# Fitting a nanobody to a LysR substrate-binding domain

How can a binder cover exposed hydrophobic side chains when charged and polar groups lie all around them? Burying a greasy surface is favorable, but every polar group stripped of water needs a new partner. That was the problem posed by a site of helices, strands and loops on a LysR substrate-binding domain-containing protein from Enterocloster clostridioformis.

Target sequence: MSLFYCFDTVSDTYYALAKKHNLKLIPIARNRPLILLASKKNPLSRKKEIPFDSITDYKFIMYENFKIDEWLKILNFKNDNNILYVFDRGGLIDAIRQSRYVTVMMKRFTDTYSEDCVEISIVDSPFGMDAYCLHHASYTMNSREKQFIRELKELFAENPAQRPI

Starting nanobody (VHH): EVQVVESGGGLVQPGGSLRLSCAASGFPFPFSEYIVGWYRQAPGNQHERVAIILPDGKTYYPDSVKGRFTISRDNAKNTGYLQMNSLKSEDTAVYYCAAAHVGYGSSWYWGQGTQVTVSS

Folding the sequences together gives this model.
């Protein structure tokens, strides 16, 4: 099983795809705010928030996966000229840390993903993000896996975040 | 190979102290990005959360151990710690370390457990 994140505008599409491929999505958190992840060394790190309409003005780095066309469309990129793709998740955070590249992520229950990065609020976004646990439909979770899913739900509940309007 | 290994368990008298260690190796992400947690299981019971430390240093404890147990981490050594003070017989259990990354496509890892026995 794994964690899966998507924009809340396409959750129904992913439920349908999961059913088609004999997968289950267990909701963990819904309607979480968007954040921009940037290096503490990036001049942008001094801002507390940025408008959603301005996010395409920055140089982006994105994790290359099957969702990239969806991300470009939903975030309103007209082209990918200012986008760097990485295939390794550790490579994404390292590239942000050492550069002026940024990325969009879901607001989690912590203040940052890394000591060397900051999370900048994205305001006026028309949507948020949902988090799910993804597993095969025939898979039966054991007691430790069920406990961890409960702990994740509780951590999100203990750290509420409302989308800025 | 990804591993999480507990150490520091043993037999201790009531009122005593123990320090548990959680050594992590082979993780696909930097250790500093992981949630580190300690859980315990006594015979016939479900796993109980004992302590969690988040990447930003926030900590969470149940009332049963609050003020007696302290979770900490040393990211340079890829190691988490649980300092257990004022131990009671009710703290007797197998203690498990868990590490989890909640980023895209991440997994979580559990150790084999270390026995803590509090008795005269």
């Amino acid at each position: 099983m794994s964690l899966f994140y998507c924009f809340d505008t396409v959750s129904d599409t992913y439920y349908a795809l999961a059913k088609k491929h004999n997968l289950k999505l267990i909701p963990i958190a819904r309607n979480r705010p968007l954040i921009l992840l940037a290096s503490k060394k990036n001049p942008l790190s001094r801002k507390k928030e940025i408008p959603f309409d301005s996010i395409t003005d920055y140089k982006f780095i994105m994790y290359e996966n099957f969702k990239i066309d969806e991300w470009l469309k939903i975030l309103n990129f007209k082209n990918d000229n200012n986008i760097l793709y990485v295939f390794d998740r550790g490579g994404l955070i390292d590239a942000i840390r050492q550069s002026r590249y940024v990325t969009v992520m879901m607001k989690r229950f912590t203040d940052t993903y890394s000591e060397d990065c900051v999370e900048i609020s994205i305001v006026d976004s028309p949507f948020g993000m949902d988090a799910y646990c993804l597993h095969h439909a025939s898979y039966t979770m054991n007691s430790r896996e069920k406990q961890f899913i409960r702990e994740l739900k509780e951590l999100f509940a203990e750290n509420p975040a409302q989308r800025p309007i | 190979e990804v591993q999480v290994v507990e150490s520091g368990g043993g037999l201790v008298q009531p009122g005593g102290s123990l320090r548990l260690s959680c050594a992590a190796s082979g993780f696909p992400f930097p250790f500093s990005e992981y949630i580190v947690g300690w859980y315990r299981q006594a015979p016939g019971n479900q796993h109980e959360r004992v302590a969690i430390i988040l990447p930003d240093g926030k900590t969470y404890y149940p009332d049963s151990v609050k003020g007696r147990f302290t979770i900490s981490r040393d990211n340079a050594k890829n190691t988490g710690y649980l300092q257990m003070n004022s131990l009671k017989s009710e703290d007797t259990a197998v203690y498990y370390c868990a590490a989890a990354h909640v980023g895209y496509g991440s997994s979580w890892y559990w150790g084999q457990g270390t026995q803590v026995t509090v008795s005269s």

All structures and binding changes here were computed, and none was measured in a laboratory. Numbering is sequential along each chain, with no antibody scheme applied. Substitutions always belong to the binder, and each design was built on and compared with the best so far, called the incumbent.

## Design 1: L54F, V102L, Y104F

Leu54 in CDR2 lay against target Phe109 and Leu155. In CDR3, Val102 touched target Arg108 and Phe109, while Tyr104 met target Trp71, Arg89 and Met105. Once these substitutions were made, the predicted interaction was severely undermined. No reliable pose emerged, so crowding around target Phe109 was only a possible cause.

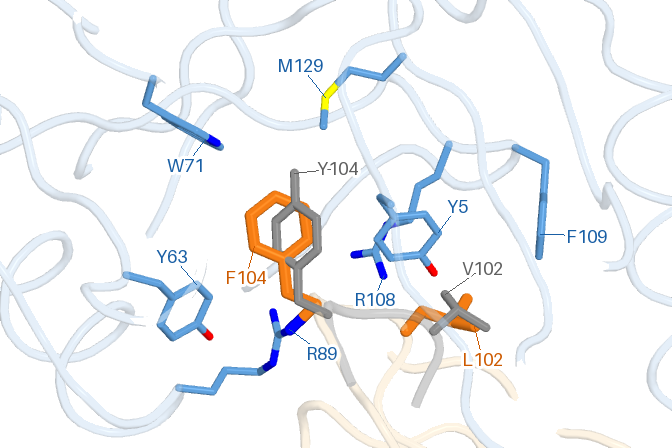
Y104F and V102L near target Trp71, Arg89, Arg108 and Phe109, with old side chains gray, new ones orange and target residues blue. In every panel, a dashed line is a polar contact in that particular model; the text counts only contacts that most of the models share.

## Design 2: I35F, Y104L, W108R

Ile35 in CDR1 touched target Phe109, Tyr104 lay by target Arg89, and Trp108 in CDR3 covered target Met1, Glu145 and Phe148. This variant was classed as sharply lowering predicted affinity. Its placement was uncertain, though putting a charge beside target Phe148 may have been costly.

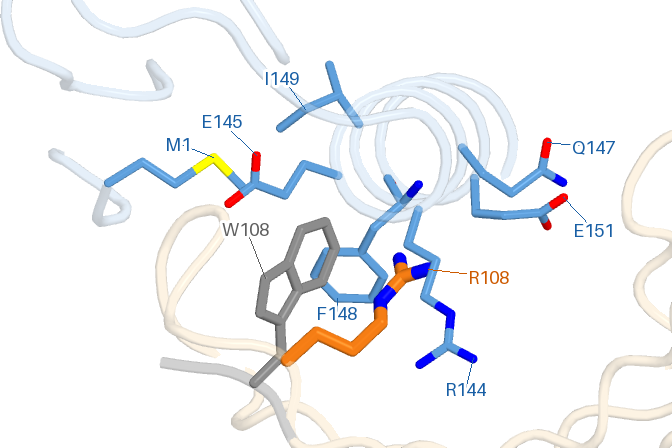
W108R overlaid on the earlier pose, near target Met1, Glu145 and Phe148.

## Design 3: L54I, D56R, K58N

In CDR2, Leu54 contacted target Phe109 and Leu155, Asp56 hydrogen-bonded to the backbone of target Asp111 despite their like charges, and Lys58 grazed target Phe109 and Asn159. In the computational screen, the combination was predicted to weaken binding. Arginine might have relieved the repulsion, but no dependable structure showed what it did.

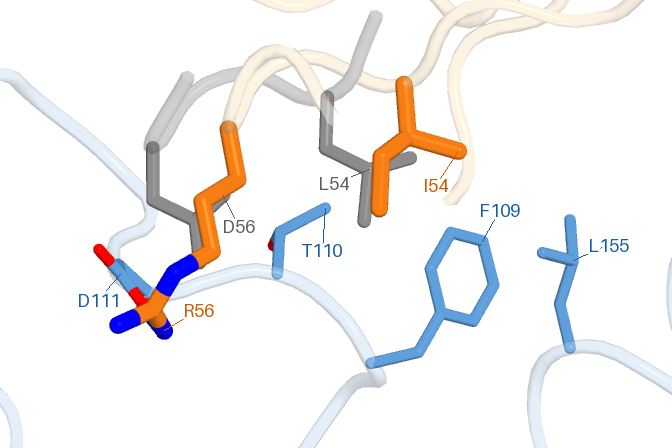
D56R and L54I beside target Phe109, Asp111 and Leu155.

## Design 4: L54F, Y60F, S106T

Leu54 and its CDR2 neighbor Tyr60 shared target Leu155, and Tyr60 also touched target Glu158 and hydrogen-bonded to target Asn159. Ser106 in CDR3 brushed target Ser2 and Leu3. The effect on this binder was a large drop in predicted affinity. Phenylalanine lacks tyrosine's hydrogen-bonding hydroxyl, but with the pose unresolved, no single substitution could be blamed.

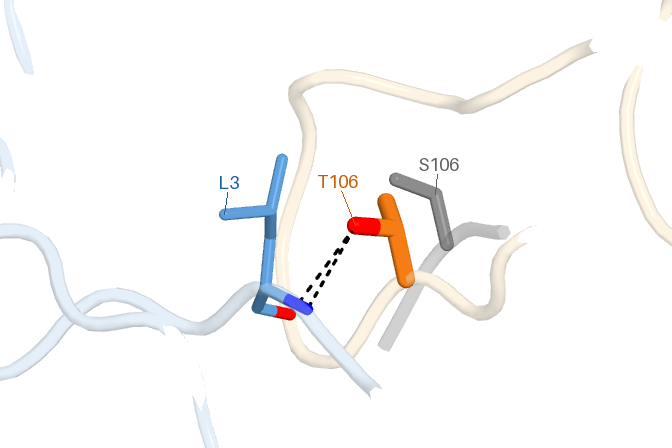
S106T beside target Leu3.

## Design 5: S106P, W108E

Ser106 sat lightly against the target's N-terminus, and Trp108 rested on target Met1, Glu145 and Phe148. With these substitutions, the binder was expected to bind far worse. The complex could not be placed reliably. Proline may have distorted CDR3, or glutamate may have suited the aromatic and acidic surroundings poorly.

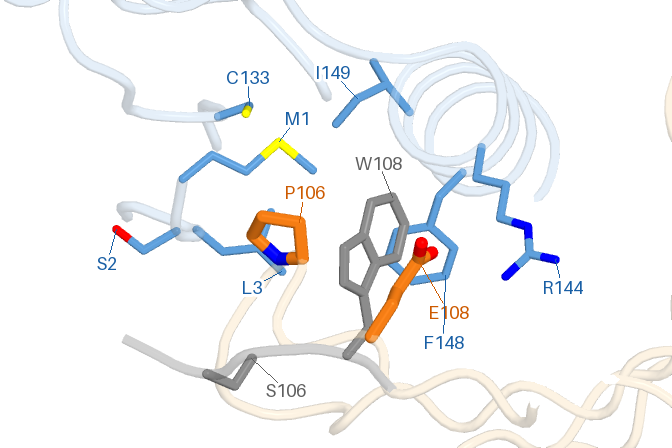
W108E and S106P overlaid on the earlier pose, near target Met1, Leu3 and Phe148.

## Design 6: A100V, Y104I, S106H

Within CDR3, Ala100 touched target Phe148, Tyr104 met target Trp71, Arg89 and Met105, and Ser106 skimmed target Leu3. Once all three were replaced, the modelled interaction was greatly weakened. No trustworthy contacts were available to explain the loss.

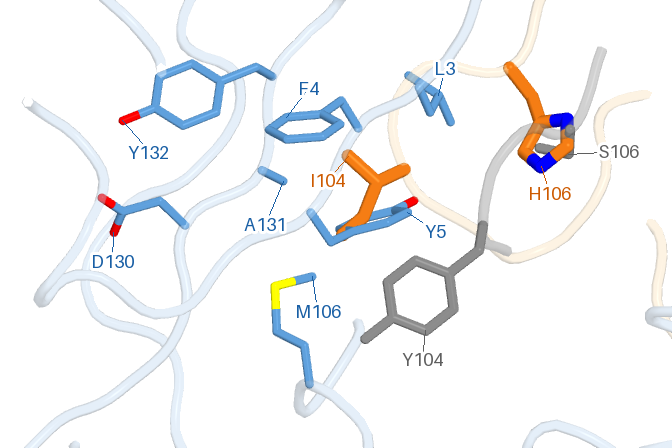
Y104I and S106H overlaid on the earlier pose, near target Leu3, Phe4 and Tyr5.

## Design 7: F29K, I52R

Phe29 in CDR1 leaned on target Arg89, while Ile52 in CDR2 scarcely reached target Glu151. This variant was computed to be affinity-lowering, and its pose was doubtful. Arginine could in principle have paired with the target's glutamates, but lysine may have been repelled by target Arg89. The starting design remained the incumbent.

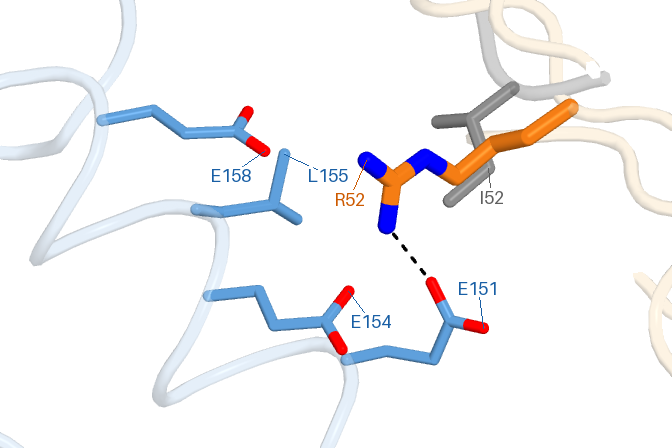
I52R near target Glu151, Glu154, Leu155 and Glu158.

## Design 8: G103Y, Y104K

Gly103 in CDR3 made only glancing contact with target Tyr5 and Arg108, whereas Tyr104 lay against target Trp71, Arg89 and Met105. The screen predicted stronger binding, and this design became the incumbent.

Tyr103 now nestled against target Met105, Arg108 and Tyr113, while Lys104 just reached target Arg89. Binder Tyr39 and Trp108 gained hydrogen bonds to target Gln147, although some packing elsewhere on target Glu151 and Arg108 was lost. The new ring plausibly covered surface that glycine had left open, but neither substitution was tested alone.

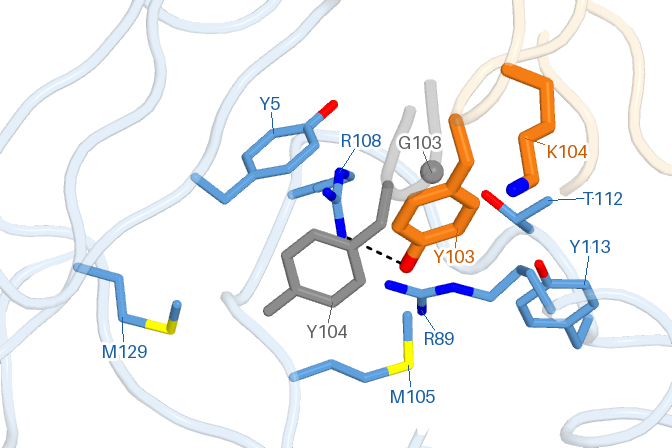
G103Y and Y104K among target Arg89, Met105, Arg108 and Tyr113.

## Design 9: L54F, D56E

In the new incumbent, Leu54 touched target Phe109, Thr110 and Leu155, and Asp56 hydrogen-bonded to target Thr110 and the backbone of target Asp111. The pair's effect was a steep fall in predicted affinity, with no credible pose. Both replacements added bulk while keeping their general chemistry, which suggested a tight fit against this target loop.

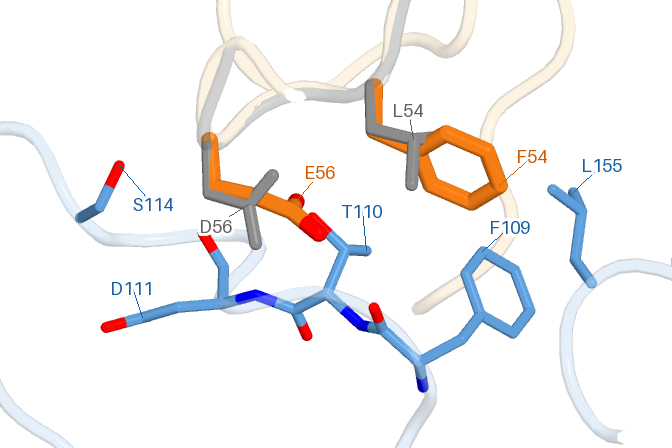
D56E and L54F overlaid on the earlier pose, near target Phe109, Thr110 and Asp111.

## Design 10: Y103G, K104Y, S106T

Tyr103 covered target Met105, Arg108 and Tyr113, while Lys104 grazed target Arg89 and Ser106 grazed target Met1 and Phe148. With two reversions and an added threonine, the binder was expected to bind worse.

Gly103 formed a backbone hydrogen bond to target Arg89, and Tyr104 leaned on that same arginine. Thr106 stayed peripheral, and the hydrogen bonds to target Gln147 disappeared. This supported the Tyr103 and Lys104 pairing, although S106T may also have contributed.

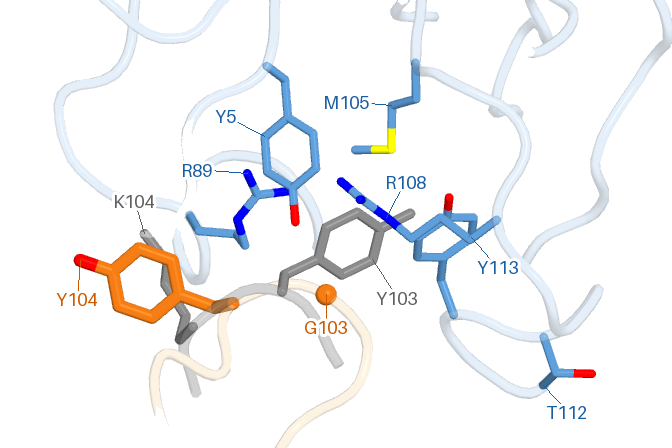
Y103G and K104Y among target Arg89, Met105, Arg108 and Tyr113.

## Design 11: L54A

Leu54 bridged the target's loop residues Phe109 and Thr110 and its helical Leu155. Once it was shortened to alanine, the predicted interaction was badly undermined. No reliable pose remained, but this lone substitution implied that a methyl group was too small to fill the space between loop and helix.

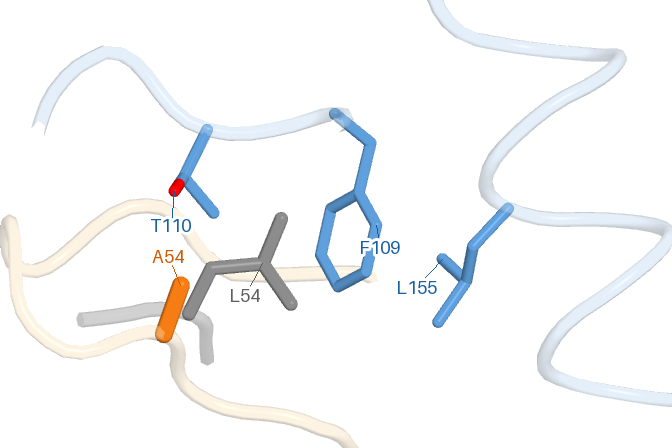
L54A beside target Phe109, Thr110 and Leu155.

## Design 12: V102F

Val102 rested against target Phe109. Variant V102F was classed as strongly reducing predicted affinity. Although aromatic rings often pack well together, there was probably too little room for another here, an inference the uncertain pose could not confirm.

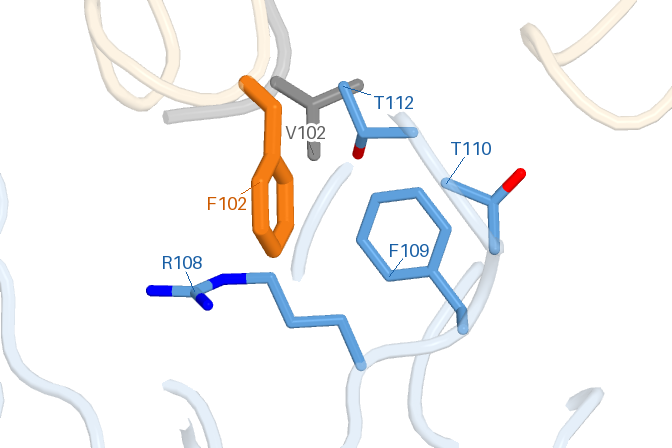
V102F overlaid on the earlier pose, near target Arg108, Phe109 and Thr110.

## Design 13: D56L

Asp56 held target Thr110 and the backbone of target Asp111 through hydrogen bonds. In the screen, D56L was predicted to weaken binding greatly, and no clear binding mode emerged. Leucine's side chain cannot hydrogen-bond, so aspartate's closely fitted polar contacts probably outweighed any repulsion from target Asp111.

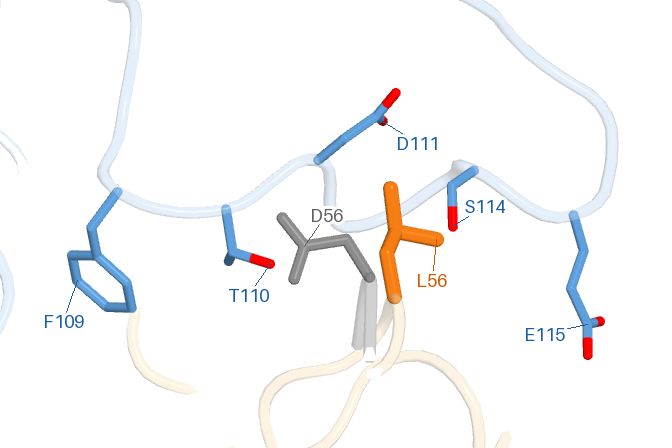
D56L overlaid on the earlier pose, near target Thr110 and Asp111.

## Design 14: L54Y, Y103G, S106E

Leu54 met target Phe109, Thr110 and Leu155, Tyr103 met target Met105, Arg108 and Tyr113, and Ser106 brushed target Met1 and Phe148. The result for this binder was far lower predicted affinity. Without a dependable pose, crowding at 54, the missing ring at 103 and the charge at 106 all remained possible causes.

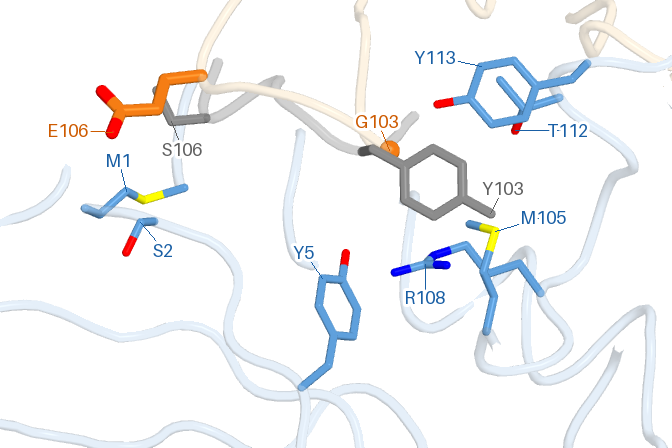
Y103G and S106E overlaid on the earlier pose, near target Met1, Met105, Arg108 and Tyr113.

## Design 15: W108Y

Trp108 hydrogen-bonded to target Gln147 and lay against target Phe148 and Glu151. With W108Y, the binder was expected to bind better, and the substitution was carried forward.

Tyr108 kept only the contact with target Phe148. Binder Val102 gained target Tyr113, while binder Tyr39 lost its bond to target Gln147 and binder Pro55 left target Thr112. The contacts did not readily explain the gain, though a smaller aromatic ring may have fitted more easily.

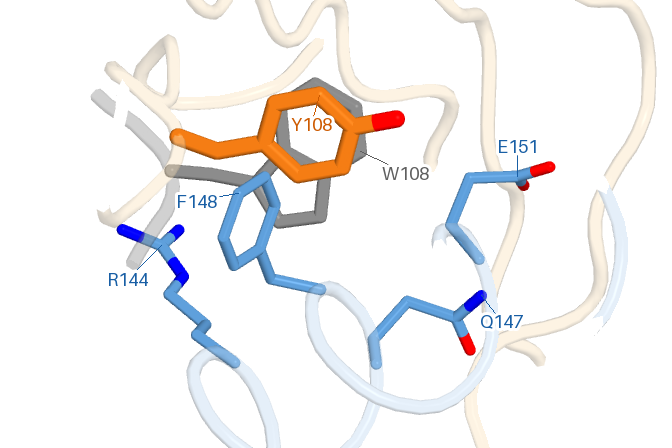
W108Y beside target Gln147, Phe148 and Glu151.

## Design 16: S32T, I35L, L54I

Ser32 in CDR1 skimmed target Glu115, Ile35 touched target Phe109, and Leu54 touched target Phe109 and Leu155. Once these substitutions were made, the predicted interaction was strengthened, giving a new incumbent.

Thr32 remained marginal, Leu35 kept target Phe109, and Ile54 added target Thr110 to leucine's contacts. Binder Pro55 and Asp56 also gained contacts with that threonine, and Val102 traded target Tyr113 for target Arg108. Altered branching may have seated the target loop better. Credit belonged to the set, however, since L54I had also appeared in the lower-ranked design 3.

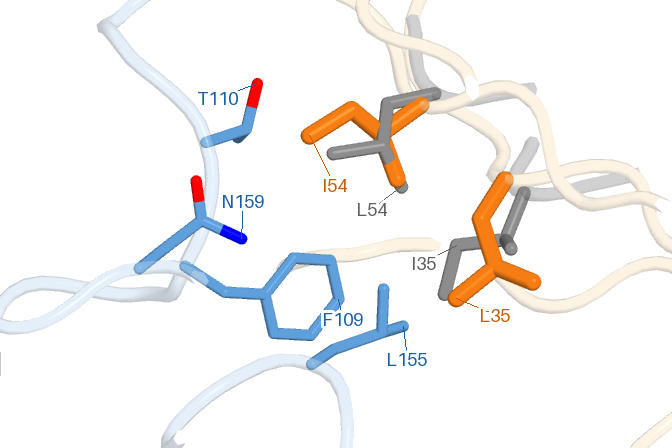
L54I and I35L around target Phe109, Thr110 and Leu155.

## Design 17: L35F, D56S, G105S

Leu35 contacted target Phe109, Asp56 hydrogen-bonded to target Thr110 and Asp111, and Gly105 in CDR3 lightly touched target Leu3 and Phe148. This variant was computed to be strongly affinity-lowering and was set aside. Its pose was unresolved, but the loss echoed earlier designs that put phenylalanine at 35 or replaced Asp56.

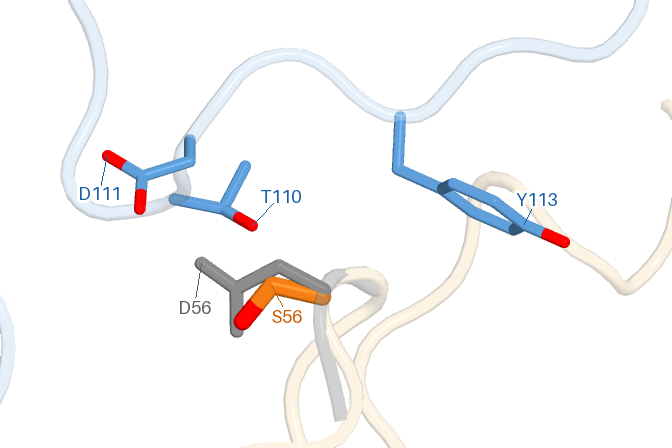
D56S overlaid on the earlier pose, near target Thr110, Asp111 and Tyr113.

## What this target wants from a binder

Design 16 was the best overall, carrying S32T, I35L, L54I, G103Y, Y104K and W108Y. It ranked far above the start and had a confidently predicted interface.

Final sequence: EVQVVESGGGLVQPGGSLRLSCAASGFPFPFTEYLVGWYRQAPGNQHERVAIIIPDGKTYYPDSVKGRFTISRDNAKNTGYLQMNSLKSEDTAVYYCAAAHVYKGSSYYWGQGTQVTVSS

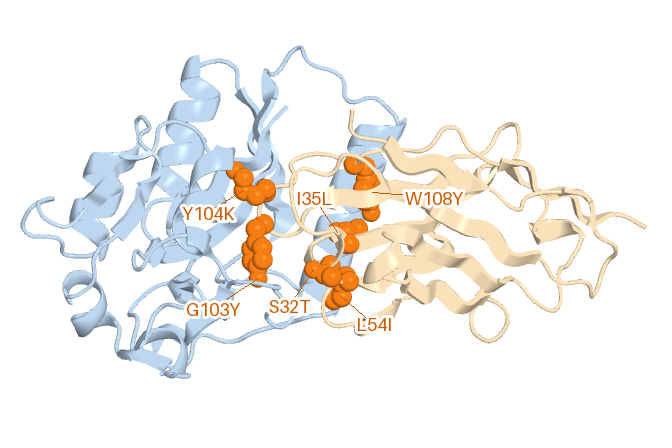
The final complex, with the target pale blue, the binder pale orange and side chains that differ from the start as orange spheres.

The predictions favored moderately sized aliphatic side chains around target Phe109, supplied by binder Leu35, Ile54 and Val102, with Asp56 hydrogen-bonding to the adjoining target loop. They favored tyrosine at 108 against target Phe148, and tyrosine at 103, together with Lys104, to cover target Met105 and Arg108.

Polar partners surrounded this core in the final model. Binder Arg49 formed salt bridges with target Glu151, Glu154 and Glu158, binder Glu33 with target Arg97, and binder Lys58 with target Asp111, while binder Tyr60 hydrogen-bonded to target Asn159. None of these was tested alone.

The clearest things to avoid, by prediction, were alanine at binder position 54, leucine at 56 and phenylalanine at 102. Aromatic rings at 35 or 54, other replacements of Asp56 and charges at 108 were also disfavored, though only ever in combination with other substitutions.